# Substitutions in a minibinder against a Planctomycetota phosphoesterase

The target is a phosphoesterase from a Planctomycetota bacterium, possibly a single domain of it.

Target sequence: MWIGVISDTAGVLPTPVMSIFDGVDYILHCGNIGDPSLLDELSQIAPITGVLGNGDNSSEYPFERTLFRKWFDVGVYMNYRVGDPMNLARTTKKEIEELDPQVVLFGGNGESFNNRVENRLFLNPGTGGRRRVKNPRTVGLLEIEGHSVRAEIVPLEPEL

Starting binder sequence: MREYKRNYSEMSPEEIETKYKNAAEDIKMALEKPNELTPKQVKMLFNYALEALVELLHYEKEGKLDKKKAKKYKKEKEKLRKKYAEYLKKR

Predicted complex (target, then binder):
């Protein structure tokens, strides 16, 4: 199973996202959506869900602040405001420990993240839309097969 | 509108088939009676029906769904995507 992971669109959906996510089974939005009509575009590729982040409100899609869901035997926790996986706030750490997810999806911070921390995969797909930082725009691809999980960060701009 | 649970890992293929068929029926009724559900609710129904089809097709890869059914659901998924794209254009 392949999952497209995007965050921080802030009202802009770059054209390369549509081709990078072609053929994925699900799309997950980690928050800071902006114009909810971009979710309509993404939903034509695959079923979509996600969480609300900075500047978001409950709109055309029934997203909440957090999400926990299993794909096969893999628990996936989503929260836009995880912050630094190497130094979790007490309340965030407690929630993650209680849910015991294998994957933590988040957003913000102005950069991507793809590393295991205490045997959990933490994935921030990076900025997938409106450019507000000098960092490259990116999305994530998450593969789940049985108990196995891997992810990659995919740049939206070609390296020239 | 019926409530659609999304705990597919706890469902049998038969339970997921029932969920898909219920969502497809609710979509049909919503399109025939265009003011009974909000656009948000209609998009949710399409999203949930497509989720159920994705989950069913993964059971075929595990050998837990009949190949004839998998071929049928693959065609239904494509038809449902086209119907959803048409719905989004009308809004």
């Amino acid at each position: 199973m392949w999952i497209g992971v995007i965050s921080d669109t802030a009202g802009v959906l770059p054209t390369p996202v549509m081709s990078i996510f072609d053929g994925v089974d699900y799309i997950l939005h980690c928050g800071n959506i902006g114009d909810p009509s971009l979710l309509d575009e993404l939903s034509q590729i695959a079923p979509i869900t996600g969480v609300l982040g900075n500047g978001d409100n409950s709109s055309e899609y029934p997203f909440e602040r957090t999400l926990f869901r299993k794909w096969f035997d893999v628990g996936v926790y989503m929260n836009y405001r995880v912050g630094d996986p190497m130094n979790l706030a007490r309340t965030t750490k407690k929630e993650i420990e209680e849910l015991d997810p294998q994957v933590v999806l988040f957003g913000g911070n102005g950069e991507s993240f793809n590393n295991r921390v205490e045997n959990r995969l933490f994935l921030n797909p990076g900025t997938g839309g409106r450019r507000r930082v000098k960092n490259p725009r990116t999305v994530g691809l998450l593969e789940i097969e049985g108990h196995s999980v891997r992810a990659e960060i995919v740049p939206l701009e070609p390296e020239l | 509108m019926r409530e659609y649970k999304r705990n597919y890992s706890e469902m049998s293929p038969e339970e997921i088939e029932t969920k898909y068929k219920n969502a497809a029926e609710d979509i049909k009724m919503a399109l025939e009676k265009p003011n009974e559900l909000t656009p948000k609710q209609v998009k949710m129904l399409f999203n949930y029906a497509l989720e159920a089809l994705v989950e069913l097709l993964h059971y075929e890869k595990e050998g837990k769904l009949d190949k004839k059914k998998a071929k049928k659901y693959k065609k239904e998924k494509e038809k449902l995507r086209k119907k959803y794209a048409e719905y989004l254009k009308k809004r």

All structures here are models, and their effects on binding are calculated, not measured.

## Helix 2 and the ends of the binder

Step 1 changes binder lysine 43 to glutamate (helix 2) and arginine 91 to tryptophan (C-terminus), a pair predicted to destabilize the complex greatly. Lys43 forms a salt bridge with target Asp40, which Arg91 only grazes. The variant cannot be placed reliably, perhaps because glutamate turns that attraction into repulsion, although the substitutions are not separated here.

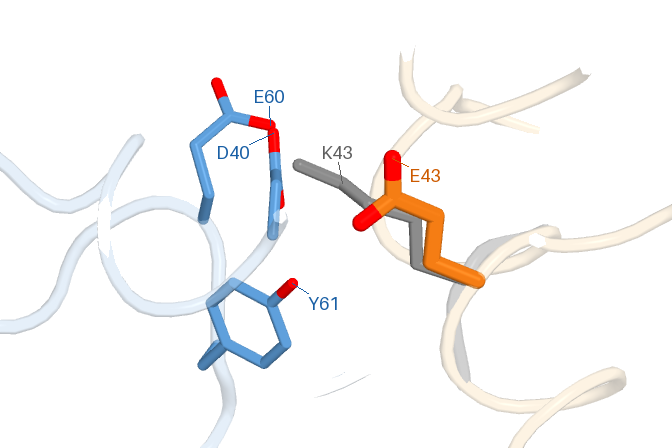
Lysine 43 to glutamate, overlaid on the earlier pose near target Asp40, Glu60 and Tyr61, with the old side chain gray, the new one orange and target residues blue. These views use one predicted model apiece and draw its polar contacts as dashes; the text goes by what most predictions agree on, which may be fewer bonds.

In step 2, binder asparagine 47 to aspartate, in helix 2, is strongly disfavored by the calculation. Asn47 rests against target Pro47 and hydrogen-bonds to the backbone of target Ile48, whereas the variant has no dependable binding mode. Aspartate is similar in shape, so its charge or its lack of a hydrogen-bond donor is the likely cause.

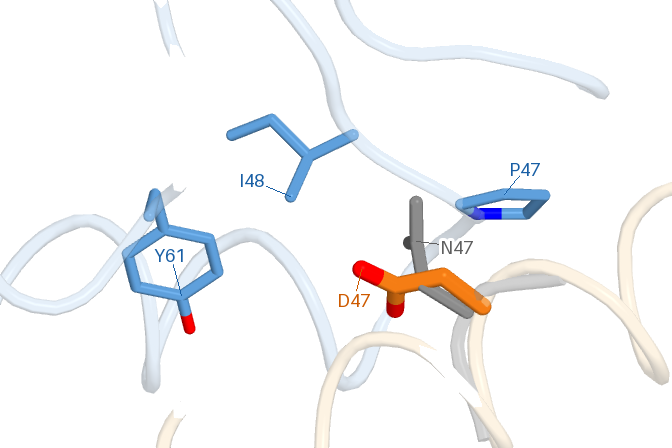
Asparagine 47 to aspartate, overlaid on the earlier pose near target Pro47, Ile48 and Tyr61.

Step 3, serine 9 to glutamine in the binder's N-terminal loop, is predicted to destabilize the complex. Serine skims target Lys70 and Phe72, while the longer glutamine lies against Lys70. Binder Glu55 and Arg81 also gain hydrogen bonds, so the contacts do not explain the setback.

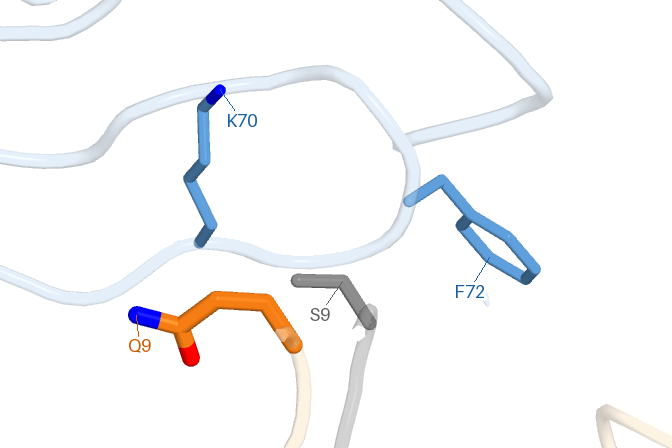
Serine 9 to glutamine, with target Lys70 and Phe72.

Step 4 combines valine 54 to lysine with glutamate 55 to phenylalanine in binder helix 2, and the calculation disfavors it heavily. Val54 sits against target Tyr26 and Pro47, and Glu55 hydrogen-bonds to Tyr26. The variant's placement is uncertain. Either a charge on that nonpolar patch or the missing hydrogen-bond acceptor could be responsible.

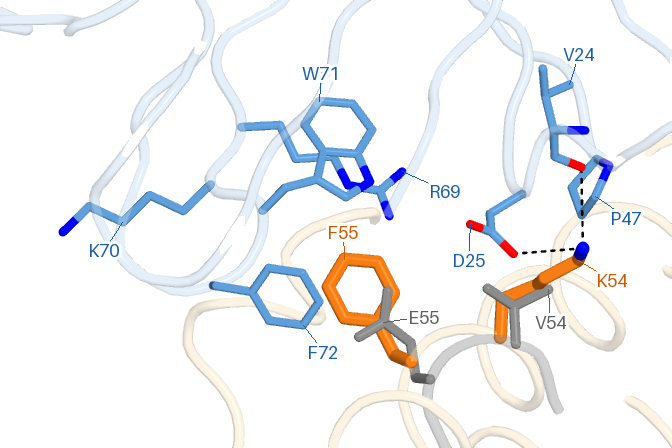
Valine 54 to lysine and glutamate 55 to phenylalanine, with target residues including Asp25, Pro47, Arg69 and Trp71.

## The terminal loops and the first half of helix 2

In step 5, arginine 6 to proline in the binder's N-terminal loop leaves predicted stability about the same. Arg6 lies near the similarly charged target Arg69. Proline removes that repulsion and nestles against Arg69, but binder Tyr8 loses its own contact there, which may offset any benefit.

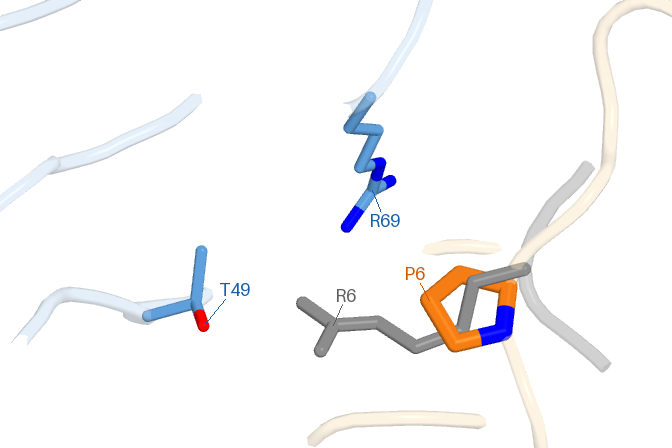
Arginine 6 to proline, with target Thr49 and Arg69.

Step 6 pairs binder arginine 6 to lysine with asparagine 47 to proline and is predicted to destabilize the complex severely. No trustworthy arrangement emerges. Lysine retains the positive charge that lay near target Arg69, while proline cannot make the side-chain bond to target Ile48 and tends to disrupt helices. Proline is the likelier cause, but is not tested alone.

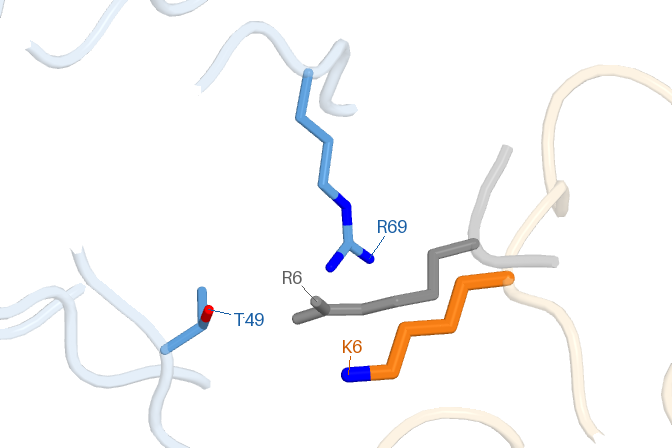
Arginine 6 to lysine, with target Thr49 and Arg69.

Step 7 makes binder arginine 91 to tryptophan by itself, with essentially no predicted effect. The faint contact with target Asp40 disappears, and tryptophan finds no lasting partner. This tolerance points to the charge reversal at binder position 43 as the main liability in step 1.

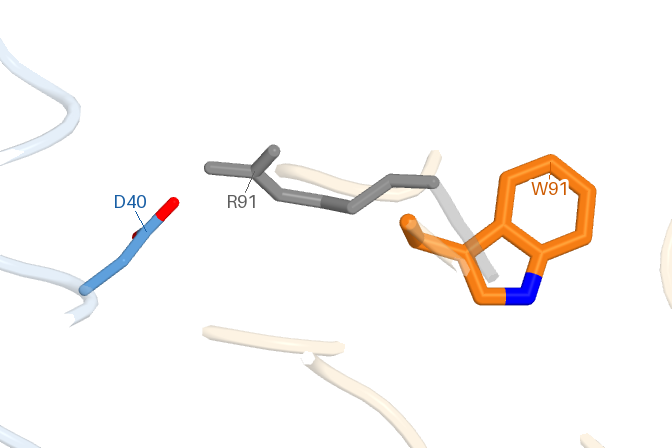
Arginine 91 to tryptophan, with target Asp40.

Binder asparagine 47 to arginine, in step 8, is sharply disfavored by the calculation. The variant cannot be confidently positioned. Arginine can donate hydrogen bonds, but is probably too long or too charged to take asparagine's place against target Pro47 and Ile48.

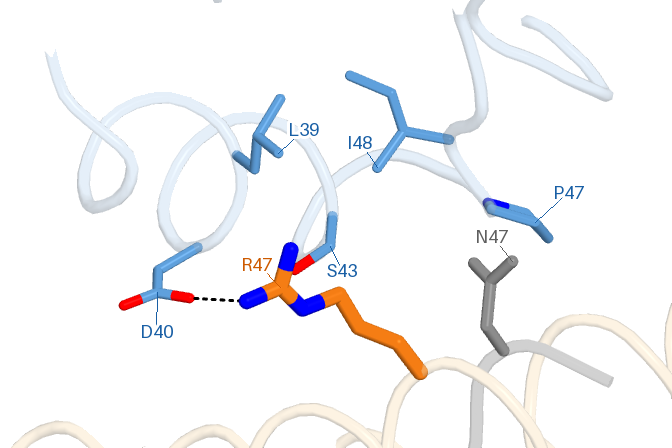
Asparagine 47 to arginine, with target residues including Ser43, Pro47 and Ile48.

Step 9 changes binder serine 9 to asparagine and lysine 40 to asparagine, and the calculation is largely indifferent. Position 9 remains barely in reach of target Lys70 and Phe72. In helix 2, Asn40 gives up lysine's packing against target Tyr61 and Pro62 and merely brushes Glu60, suggesting that this packing is dispensable here.

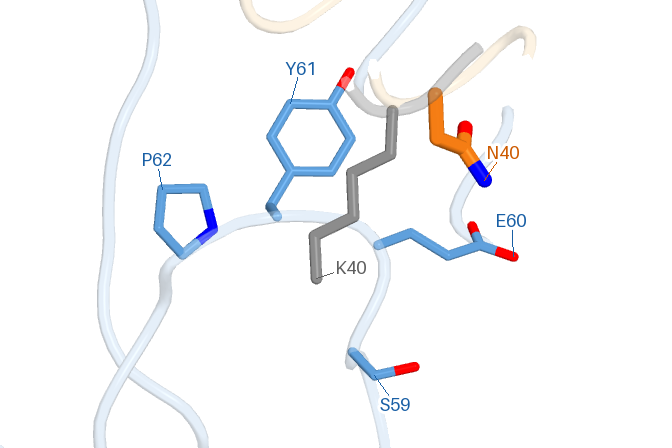
Lysine 40 to asparagine, with target Ser59, Glu60, Tyr61 and Pro62.

## The length of helix 2 and its neighbors

In step 10, histidine 58 to leucine, late in binder helix 2, is predicted to stabilize the complex greatly. Leucine keeps histidine's contacts with target Met1 and Phe72 but gives up a hydrogen bond to Asp25. Nearby, binder Glu55 gains packing against target Tyr26 and a hydrogen bond to Trp71, and binder Glu62 meets Phe72. A nonpolar, helix-friendly side chain plausibly suits this hydrophobic patch better than histidine's polar ring. This variant becomes the running best.

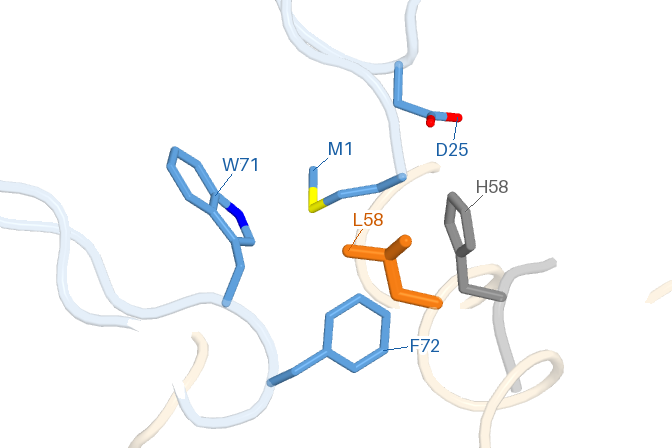
Histidine 58 to leucine, with target Met1, Asp25, Trp71 and Phe72.

Step 11 adds binder lysine 40 to glycine and asparagine 47 to leucine, which together are disfavored relative to the new running best. Glycine loses lysine's contacts with target Ser59 and Tyr61 and may loosen the helix. Leucine touches target Ile48 without asparagine's hydrogen bond, and both it and binder Leu50 lack contact with target Pro47. Either substitution could contribute.

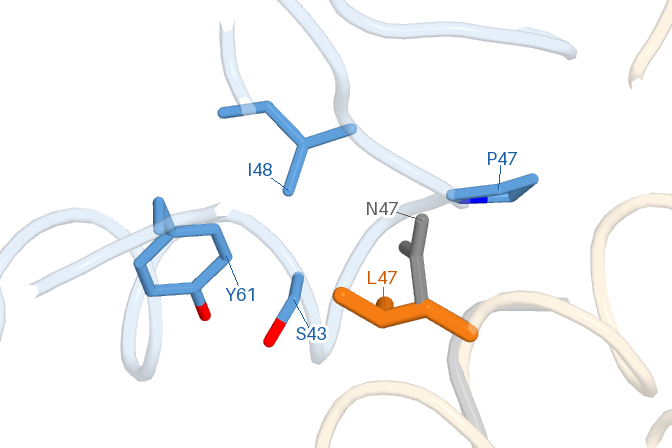
Asparagine 47 to leucine, with target Ser43, Pro47, Ile48 and Tyr61.

A large predicted destabilization follows step 12, binder glutamate 55 to methionine with arginine 81 to aspartate. Glu55 hydrogen-bonds to target Tyr26 and Trp71, and Arg81, in helix 3, to the backbone of target Gln44 and Ile45. Neither replacement holds a steady contact, and binder Leu50 leaves target Pro47. The lost polar links probably matter, though their shares are unknown.

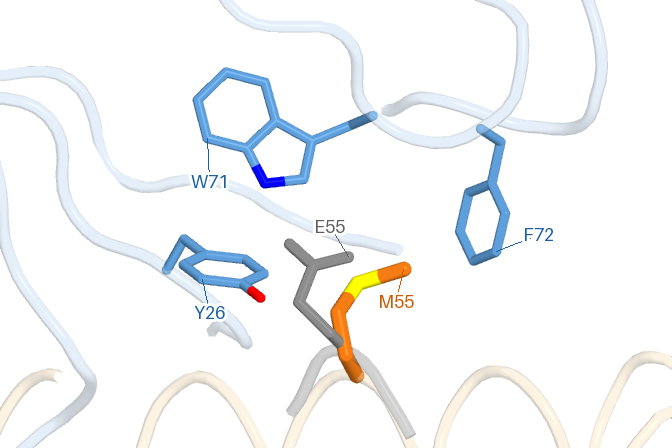
Glutamate 55 to methionine, with target Tyr26, Trp71 and Phe72.

Step 13, binder arginine 6 to threonine with glutamate 62 to glutamine, is favored by the calculation. Arg6 hydrogen-bonds to target Thr49 but lies near the positive Arg69, whereas Thr6 bonds to Arg69 through both backbone and side chain. Gln62, in helix 2, preserves the packing against target Phe72 without a charge, while helix 3 sheds some contacts. Because proline also removed the charge at position 6 without benefit, the new bonds are a plausible explanation, but glutamine may contribute too. Both substitutions join Leu58 in the running best.

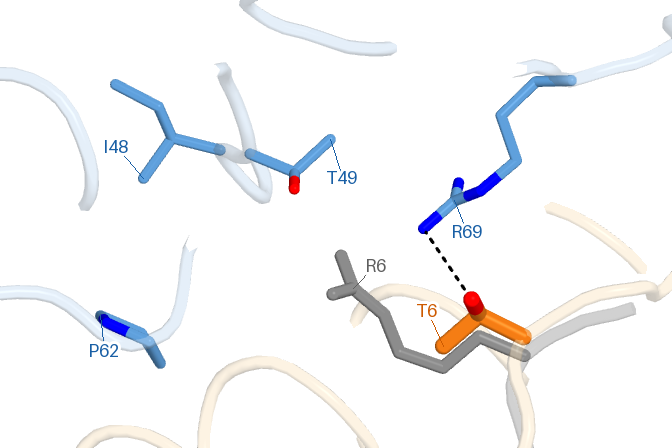
Arginine 6 to threonine, with target Ile48, Thr49, Pro62 and Arg69.

Predicted stability hardly moves in step 14, binder asparagine 7 to glutamine with arginine 81 to lysine. Neither amide at loop position 7 engages the target steadily. Arg81 now only grazes target Gln44 and Ile45, and lysine's hydrogen bond to the Ile45 backbone brings no evident gain.

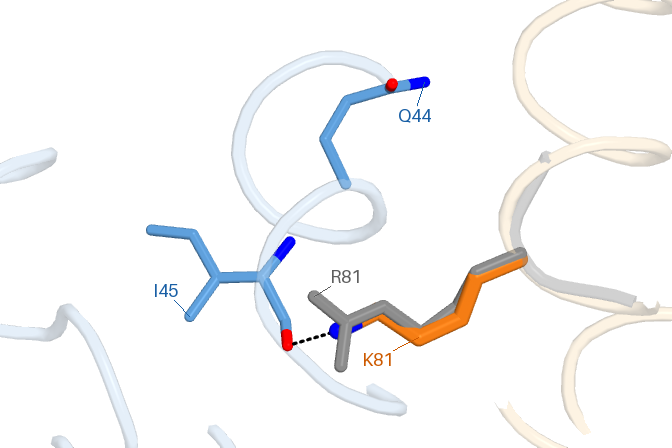
Arginine 81 to lysine, with target Gln44 and Ile45.

## The target surface around Tyr26 and Pro62

Step 15, binder valine 54 to phenylalanine, is predicted to destabilize the complex substantially. Valine fits against target Asp25, Tyr26 and Pro47. The ring reaches target Met1 and Trp71 but leaves Pro47, as does binder Asn47, and binder Glu55 loses its bond to Tyr26. Despite new contacts elsewhere, the bulk appears to shift helix 2 out of its fit.

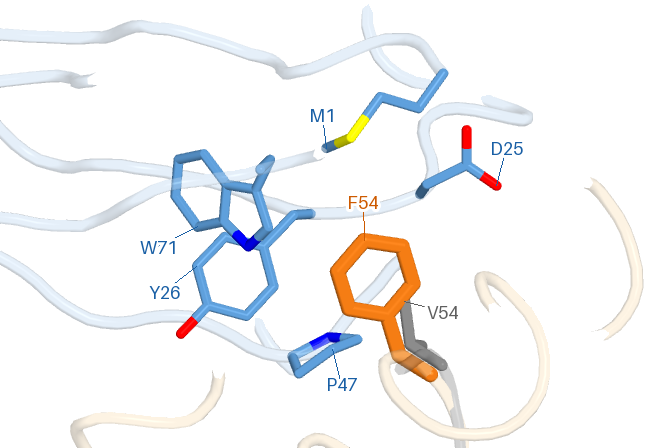
Valine 54 to phenylalanine, with target Met1, Asp25, Tyr26, Pro47 and Trp71.

The calculation disfavors step 16, binder lysine 40 to leucine with valine 54 to methionine. Leucine keeps contact with target Pro62 but loses lysine's packing against Tyr61 and its bonds to the Ser59 and Tyr61 backbone. Methionine retains valine's partners, yet binder Leu50 loses target Pro47. Lost hydrogen bonds or crowding may be responsible.

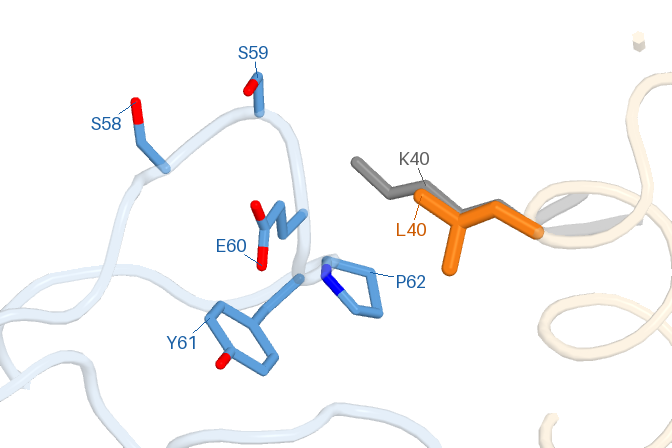
Lysine 40 to leucine, with target residues including Ser59, Tyr61 and Pro62.

## The complete interface

The best design comes from step 13 and carries arginine 6 to threonine, histidine 58 to leucine and glutamate 62 to glutamine. Its interface is modelled with confidence, and the calculation strongly favors it over the start.

Final binder sequence: MREYKTNYSEMSPEEIETKYKNAAEDIKMALEKPNELTPKQVKMLFNYALEALVELLLYEKQGKLDKKKAKKYKKEKEKLRKKYAEYLKKR

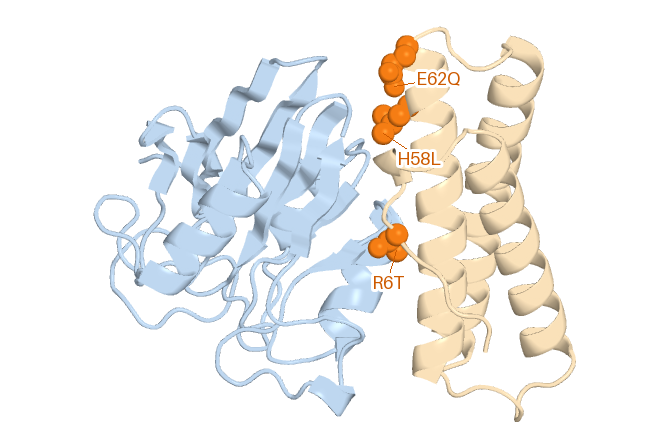
The final complex, with the target pale blue, the binder pale orange and side chains that differ from the start as orange spheres.

Against this target, the predictions favor an interface carried by binder helix 2. Position 43 suits a positive side chain opposite target Asp40, and position 47 a compact, neutral amide that bonds to the target's Ile48 backbone. Binder Leu50, Glu51 and a small nonpolar residue at 54 cover target Pro47, with Glu51 also pairing with target Arg69. Position 55 appears to want a hydrogen-bond acceptor for target Tyr26 and Trp71. Leucine at 58, beside target Met1, gives the clearest gain. Threonine at 6 and glutamine at 62, facing target Arg69 and Phe72, are favored as a pair.

The predictions argue against charge reversal at binder position 43, charged replacements at 47, a bulky ring at 54, and changes that draw Leu50 away from target Pro47. Extra contacts at the margins, as at positions 9 and 81, do not by themselves improve predicted binding.